Side-chain chemistry in a minibinder for a heavy metal-binding domain-containing protein

A β-sheet face that mixes aromatic rings with charged side chains poses two problems at once: a binder must cover the nonpolar surface and also compensate any polar groups it takes away from water. The target here, a heavy metal-binding domain-containing protein from Enterococcaceae, presented such a face to an 86-residue minibinder. All structures and effects on binding were computed with a model, not measured.

Target sequence: MNTEENINYKHGGDERINRIILSTGNVNKPYVVRDIVFATAKIEVNLFDPANNPNELLADVAYKLKETAYEYGANAVINCHFEHEHIGDNIFEIFAYGTVVQFTQSTIGG

Starting binder: SERELLRYAEEVLEAAQHVRDGEIQLLARALREIKKALESTSDSEVTFVVGAPGGRRGLLTMPRRRAQRVARSIADFIAAWLEANQ

In silico complex, binder last:
């Protein structure tokens, strides 16, 4: 399945935010760029059962990107980049940024 | 090296200075802010301005090495866009 889906869906989160599309590439719809947004989250990794579900490791930071996009009235965050860094003990920091876009009425390609 | 990164960022910003694409303009602004922050101090953390003009502006603080990687990532994106320039 290769749609611009809710990668790293967050259970218990607001459905309106979870619906925001998050893509590591572009989208094939006309849009207006609203802003570049950033998000970070610290994750404590339990050595016993760490990262068995990498989607859960990214869910918090992904949701924060979408939450910020939602505040702009946007439909998607495109060209997303994700990084992680071990910052000490069992703590990792996940960092992400992307381009917040709002889809427009089709003007040419639609 | 950081010095090479900053030269690269400057070259990319100069190459993009007349671009009218909204995404590229915002990315260039972000790159410029990160570049200034890296140039202004040798501290292990840097702080730079984020947010659209006239909108919700804020400050973002991060480890220096992450700021370097973010700056390279943004510069690479702009450079790739310029090579594909319509």

Each variant was compared with the reference, the best design up to that point. Substituted residues always belong to the binder, and their contact partners to the target.

1. V70E changed a helix 3 valine that rested against target F95 and Y97. Under this substitution, predicted binding was worse, and valine stayed. The model could not place the variant reliably; burying a carboxylate against aromatic rings was probably costly.

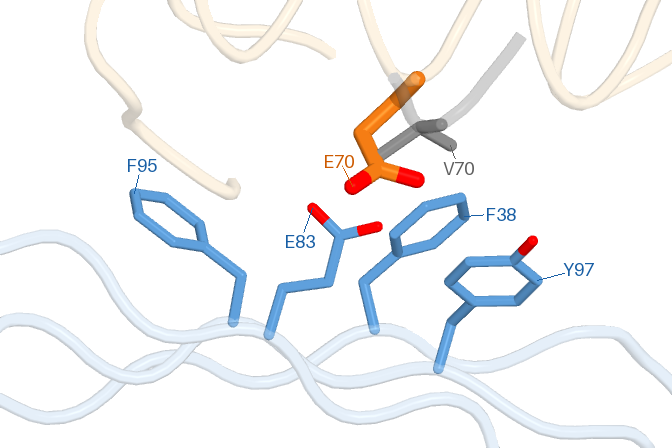
V70E near target F38, E83, F95 and Y97, with the old side chain gray, the new one orange and target residues blue. These views use one predicted model apiece and draw its polar contacts as dashes; the text goes by what most predictions agree on, which may be fewer bonds.

2. R66Y replaced a helix 3 arginine that formed salt bridges with target E85 and E93 and leaned on F95. The reference remained the better predicted binder. No dependable pose emerged, plausibly because tyrosine offered these acids no positive charge.

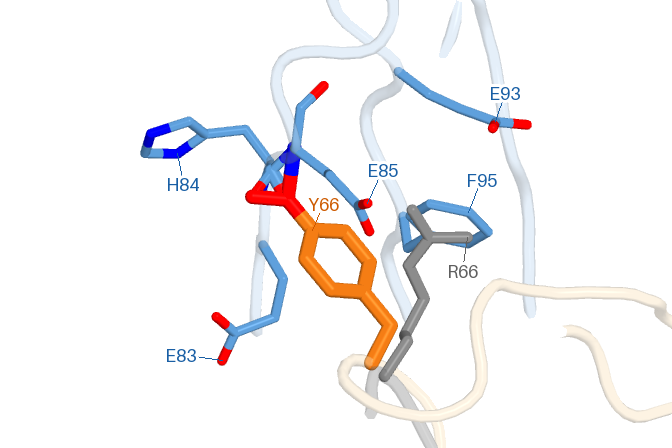
R66Y with target E83, H84, E85, E93 and F95.

3. E23L altered a helix 2 glutamate that touched target V33 and T99 and hydrogen-bonded to N79 and T99. Given leucine, the binder was expected to bind worse, so glutamate stayed. The variant's placement was uncertain, but a hydrocarbon side chain could not have supplied those hydrogen bonds.

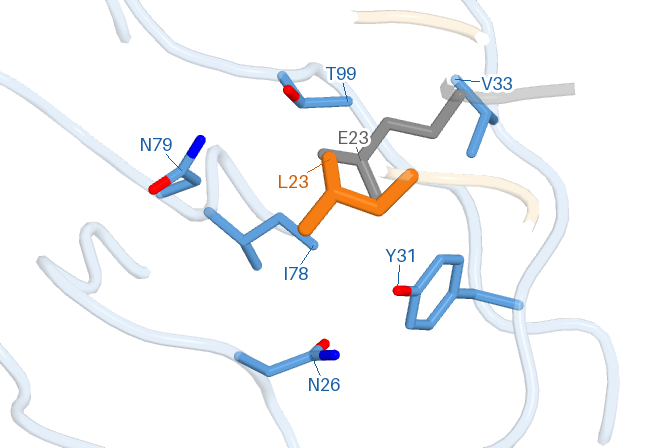
E23L with target V33, N79 and T99 among its neighbors.

4. R56A shortened a strand 2 arginine that paired with target E71. With alanine in place, modelled binding was looser, and arginine was kept. The model settled on no clear arrangement; the missing salt bridge was the likely cause.

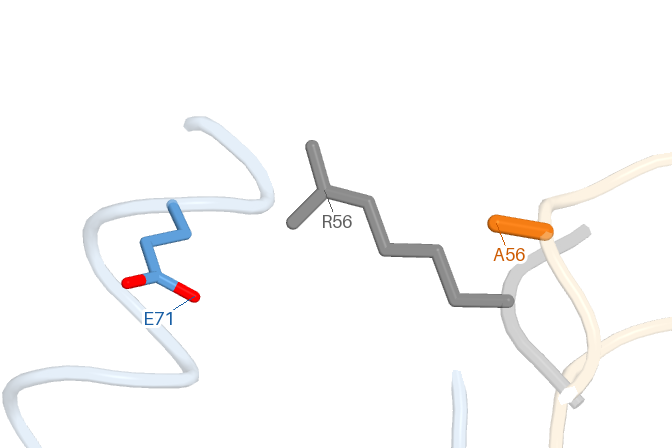
R56A with target E71.

5. I74M exchanged a helix 3 isoleucine that lay against target Y97. Predicted binding improved under this substitution, and the variant became the reference. M74 touched F38 as well as Y97, although binder L60 lost target F95 and binder S73 lost its hydrogen bond to target H81. The longer, flexible side chain probably fitted the space between the rings better.

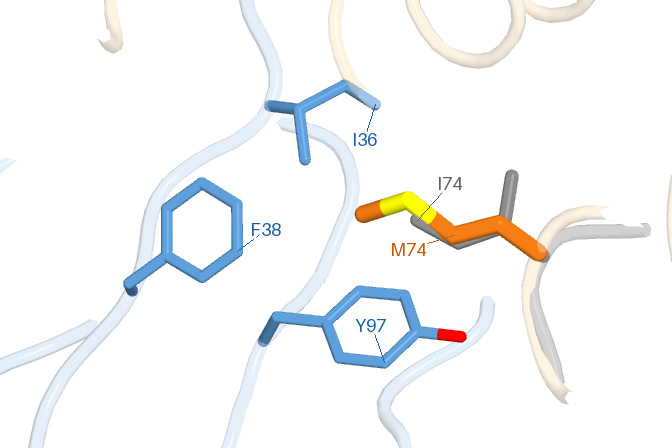
I74M with target I36, F38 and Y97.

6. A52S added a hydroxyl to a strand 1 alanine that had a backbone hydrogen bond with target D35. The variant outperformed the reference in predicted binding and replaced it. The backbone bond persisted, and binder S73 regained its bond to target H81, suggesting an indirect benefit.

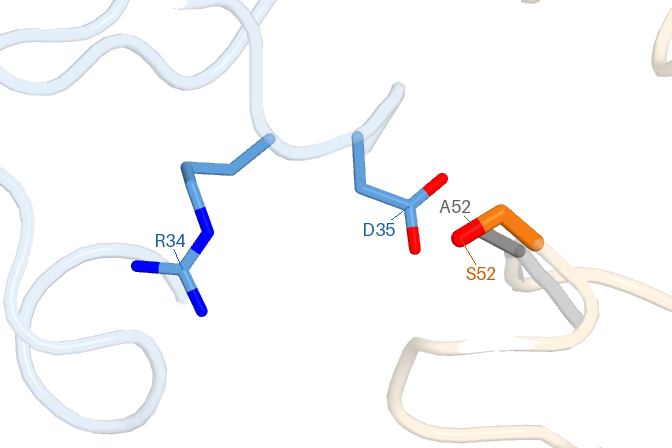
A52S with target R34 and D35.

7. L27W, R66N and M74Y came together. L27 had touched target I36; R66 had engaged E85, E93 and F95; and M74 had met F38 and Y97, with a backbone hydrogen bond to the latter. Given all three, the binder was expected to bind far worse, and none was kept. W27 added contacts with H81, Y97, G98 and T99, but N66 retained only F95 and Y74 only Y97, while neighboring packing shifted. Lost salt bridges or crowding may have been responsible, though no substitution was tested alone.

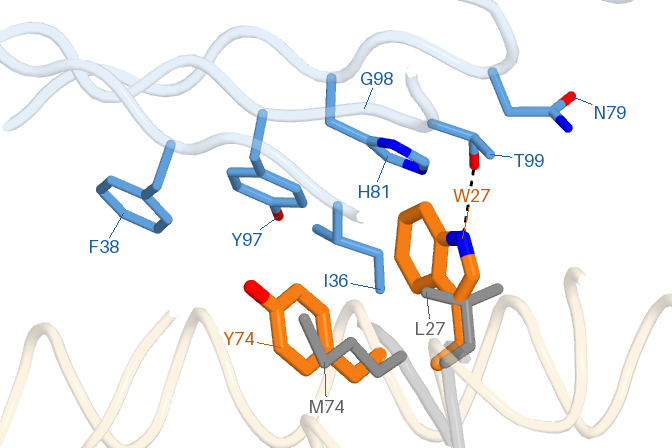
L27W and M74Y with target I36, F38, N79, H81, Y97, G98 and T99.

8. F48M, G55E and F77L were also combined. F48 in strand 1 had grazed target F38, G55 in strand 2 had brushed D35 and Y72, and F77 in helix 3 had rested on N79. With these in place, modelled binding was far looser, and the reference stood. M48 packed against F38, and E55 paired with R34 and touched Y72, but L77 only skimmed H81 and Y97. Binder R56 also lost target Y72, and binder V70 lost target Y97. These losses may have outweighed the gains, but could not be assigned to one substitution.

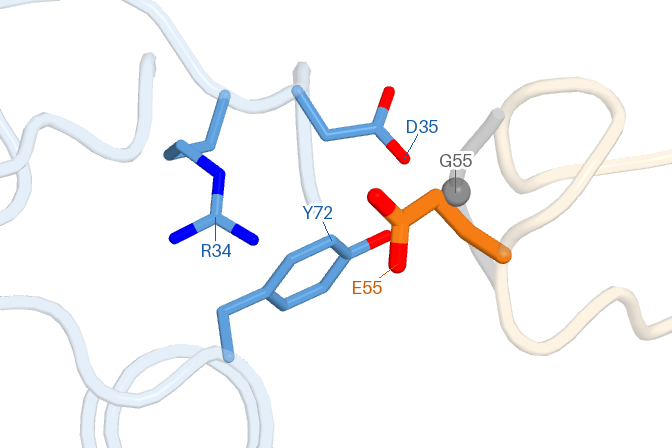
G55E with target R34, D35 and Y72.

9. L26A trimmed a helix 2 leucine that covered target V33, D35 and I36. Predicted binding was essentially unaffected, and leucine stayed. A26 touched only I36, suggesting that the extra coverage contributed little.

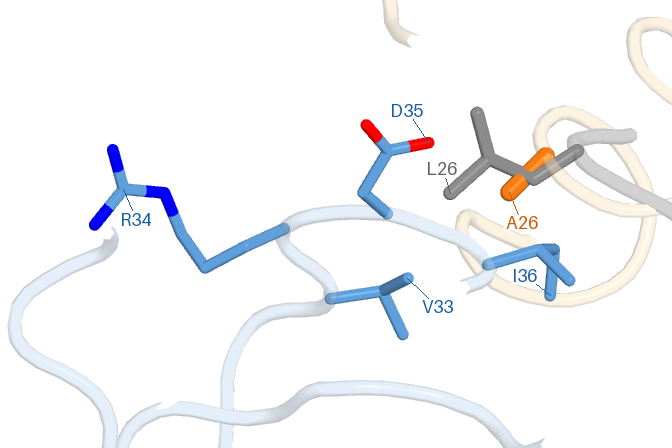
L26A with target V33, R34, D35 and I36.

10. A84R changed a helix 3 alanine with no lasting target contact. The variant roughly matched the reference in predicted binding and was not retained. Arginine found no partner either, presumably because it lay too far from the interface.

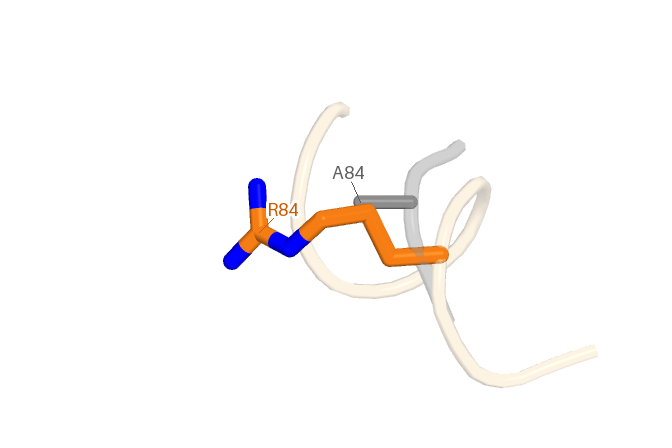
A84R, with no target residue close enough to draw.

11. L60I swapped a strand 2 leucine lying on target F38 for its isomer. Given isoleucine, the binder was expected to bind far worse, so leucine remained. I60 still touched F38, and the contacts did not explain the drop. Branching nearer the backbone may have fitted poorly.

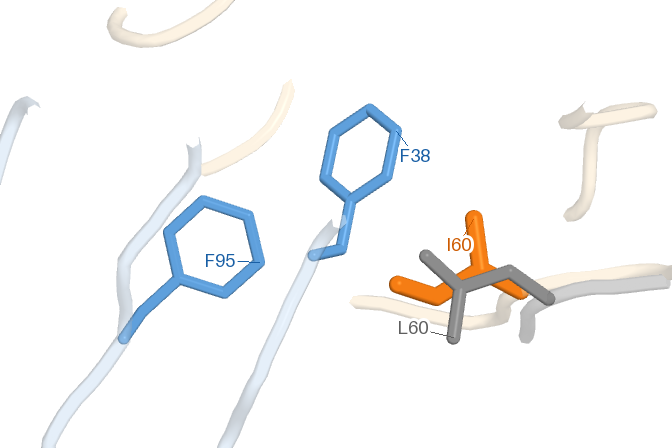
L60I with target F38 and F95.

12. F48I replaced the phenylalanine that grazed target F38. With isoleucine there, modelled binding was looser, and phenylalanine was kept. I48 also made only glancing contact, while binder L60 took over target F95 from binder M62, and binder R56 lost target Y72. The ring may have helped position its neighbors.

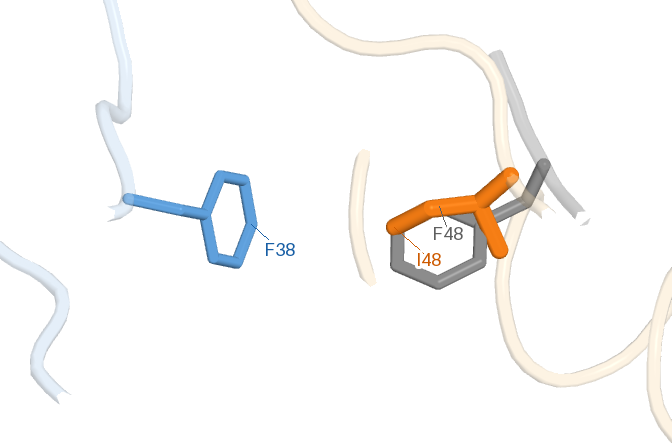
F48I with target F38.

13. S52E altered the serine that shared a backbone hydrogen bond with target D35. Under this substitution, predicted binding was far worse, and the reference stood. E52 gained a salt bridge with R34, but the D35 bond disappeared, as did the backbone bond between binder R56 and target Y72. An exposed ion pair was probably poor compensation, especially with acidic D35 nearby.

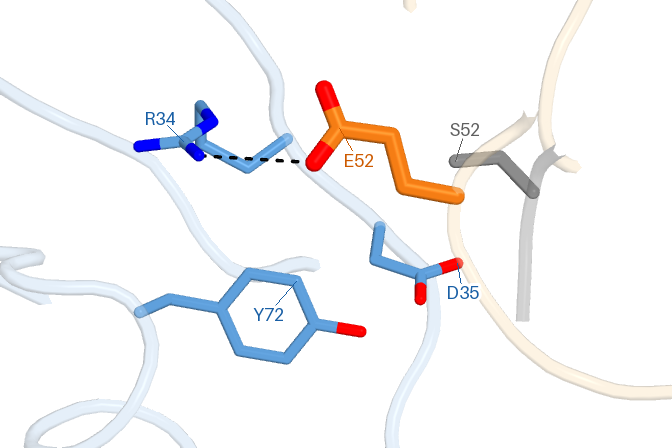
S52E with target R34, D35 and Y72.

14. A28S changed a helix 2 alanine that had no consistent partner on the target. The variant outperformed the reference in predicted binding and was carried forward. S28 had no regular partner either, so the contacts left the gain unexplained.

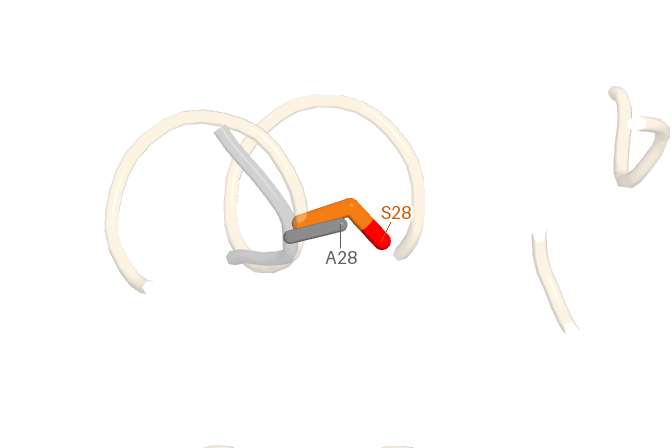
A28S, with no target residue close enough to draw.

15. A30T, V50I and S52A were made together. A30 in helix 2 had lacked a stable contact, V50 in strand 1 had touched target F38, and S52 had held the backbone bond with D35. Given this set, the binder was expected to bind better, and it became the reference. T30 brushed I36 and F38, I50 stayed on F38, and A52 made its backbone bond with Y72 instead. Binder P53 settled against target E71 and Y72, while binder R56 lost its salt bridge and backbone bond to them. This reseating may have driven the gain, though no single substitution could be credited.

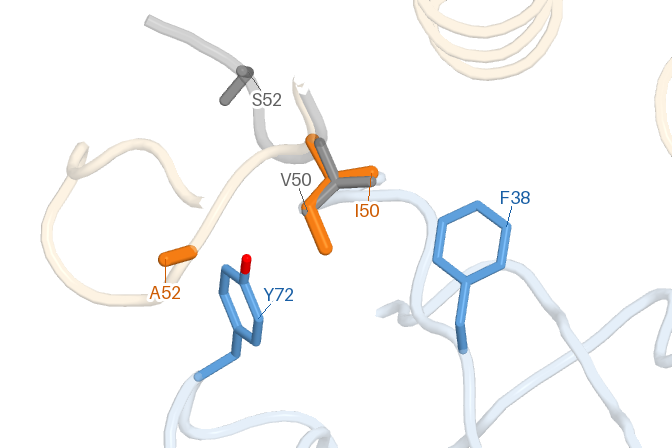
S52A and V50I with target F38 and Y72, the old binder laid onto the new pose.

16. P53F replaced the proline now resting on target E71 and Y72. With phenylalanine in place, modelled binding was looser, and proline stayed. F53 held no persistent contact, and binder A52 lost its backbone bond with Y72. Proline's compact, rigid ring probably kept this segment seated.

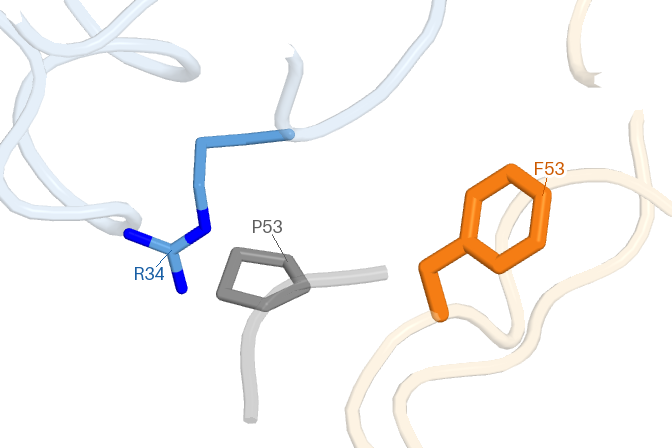
P53F with target R34, the old binder laid onto the new pose.

17. M62S shortened a strand 2 methionine that lay on target F95. Under this substitution, predicted binding was worse, and methionine was retained. S62 no longer reached the target reliably, binder P53 left target E71 and Y72, and binder A52 returned to target D35. Losing a nonpolar support apparently let the binder's sheet shift.

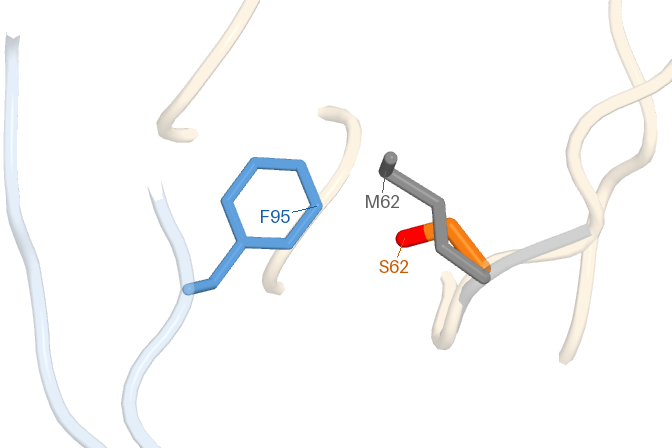
M62S with target F95.

18. A52L enlarged the alanine that had a backbone hydrogen bond with target Y72. The variant about matched the reference in predicted binding, so alanine stayed. L52 kept the same bond, suggesting that the backbone mattered more than side-chain size in this pose.

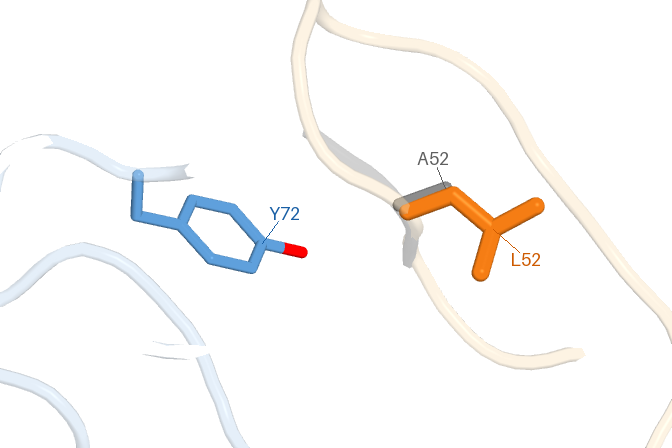
A52L with target Y72.

The best design overall was variant 15, which was predicted to bind far better than the start. It carried A28S, A30T, V50I and I74M, with position 52 back at alanine.

Final binder: SERELLRYAEEVLEAAQHVRDGEIQLLSRTLREIKKALESTSDSEVTFVIGAPGGRRGLLTMPRRRAQRVARSMADFIAAWLEANQ

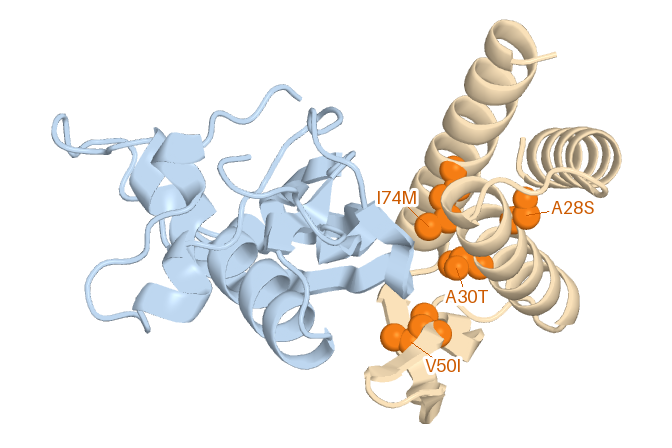
The final complex, with the target pale blue, the binder pale orange and side chains that differ from the start as orange spheres.

For this target, the predictions favored well-fitted nonpolar cover of its aromatic F38, F95 and Y97, supplied by binder I50, L60, M62, V70 and M74. Shape counted alongside hydrophobicity: methionine at 74, leucine at 60 and phenylalanine at nearby 48 were each preferred to isoleucine.

Around that patch, they favored a hydrogen-bonding glutamate at binder 23 for target N79 and T99, and arginine at binder 66, accompanied by binder R69, facing the target's acidic E83, E85 and E93. Near target E71 and Y72, they favored proline at binder 53 and an uncharged residue at 52 that preserved a backbone hydrogen bond. Binder R56 mattered in the starting pose, whereas positions 26 and 84 tolerated the changes tried.

The predictions disfavored glutamate at binder 52 or 70, a short polar residue at 62, and combinations that added new contacts at the expense of established ones.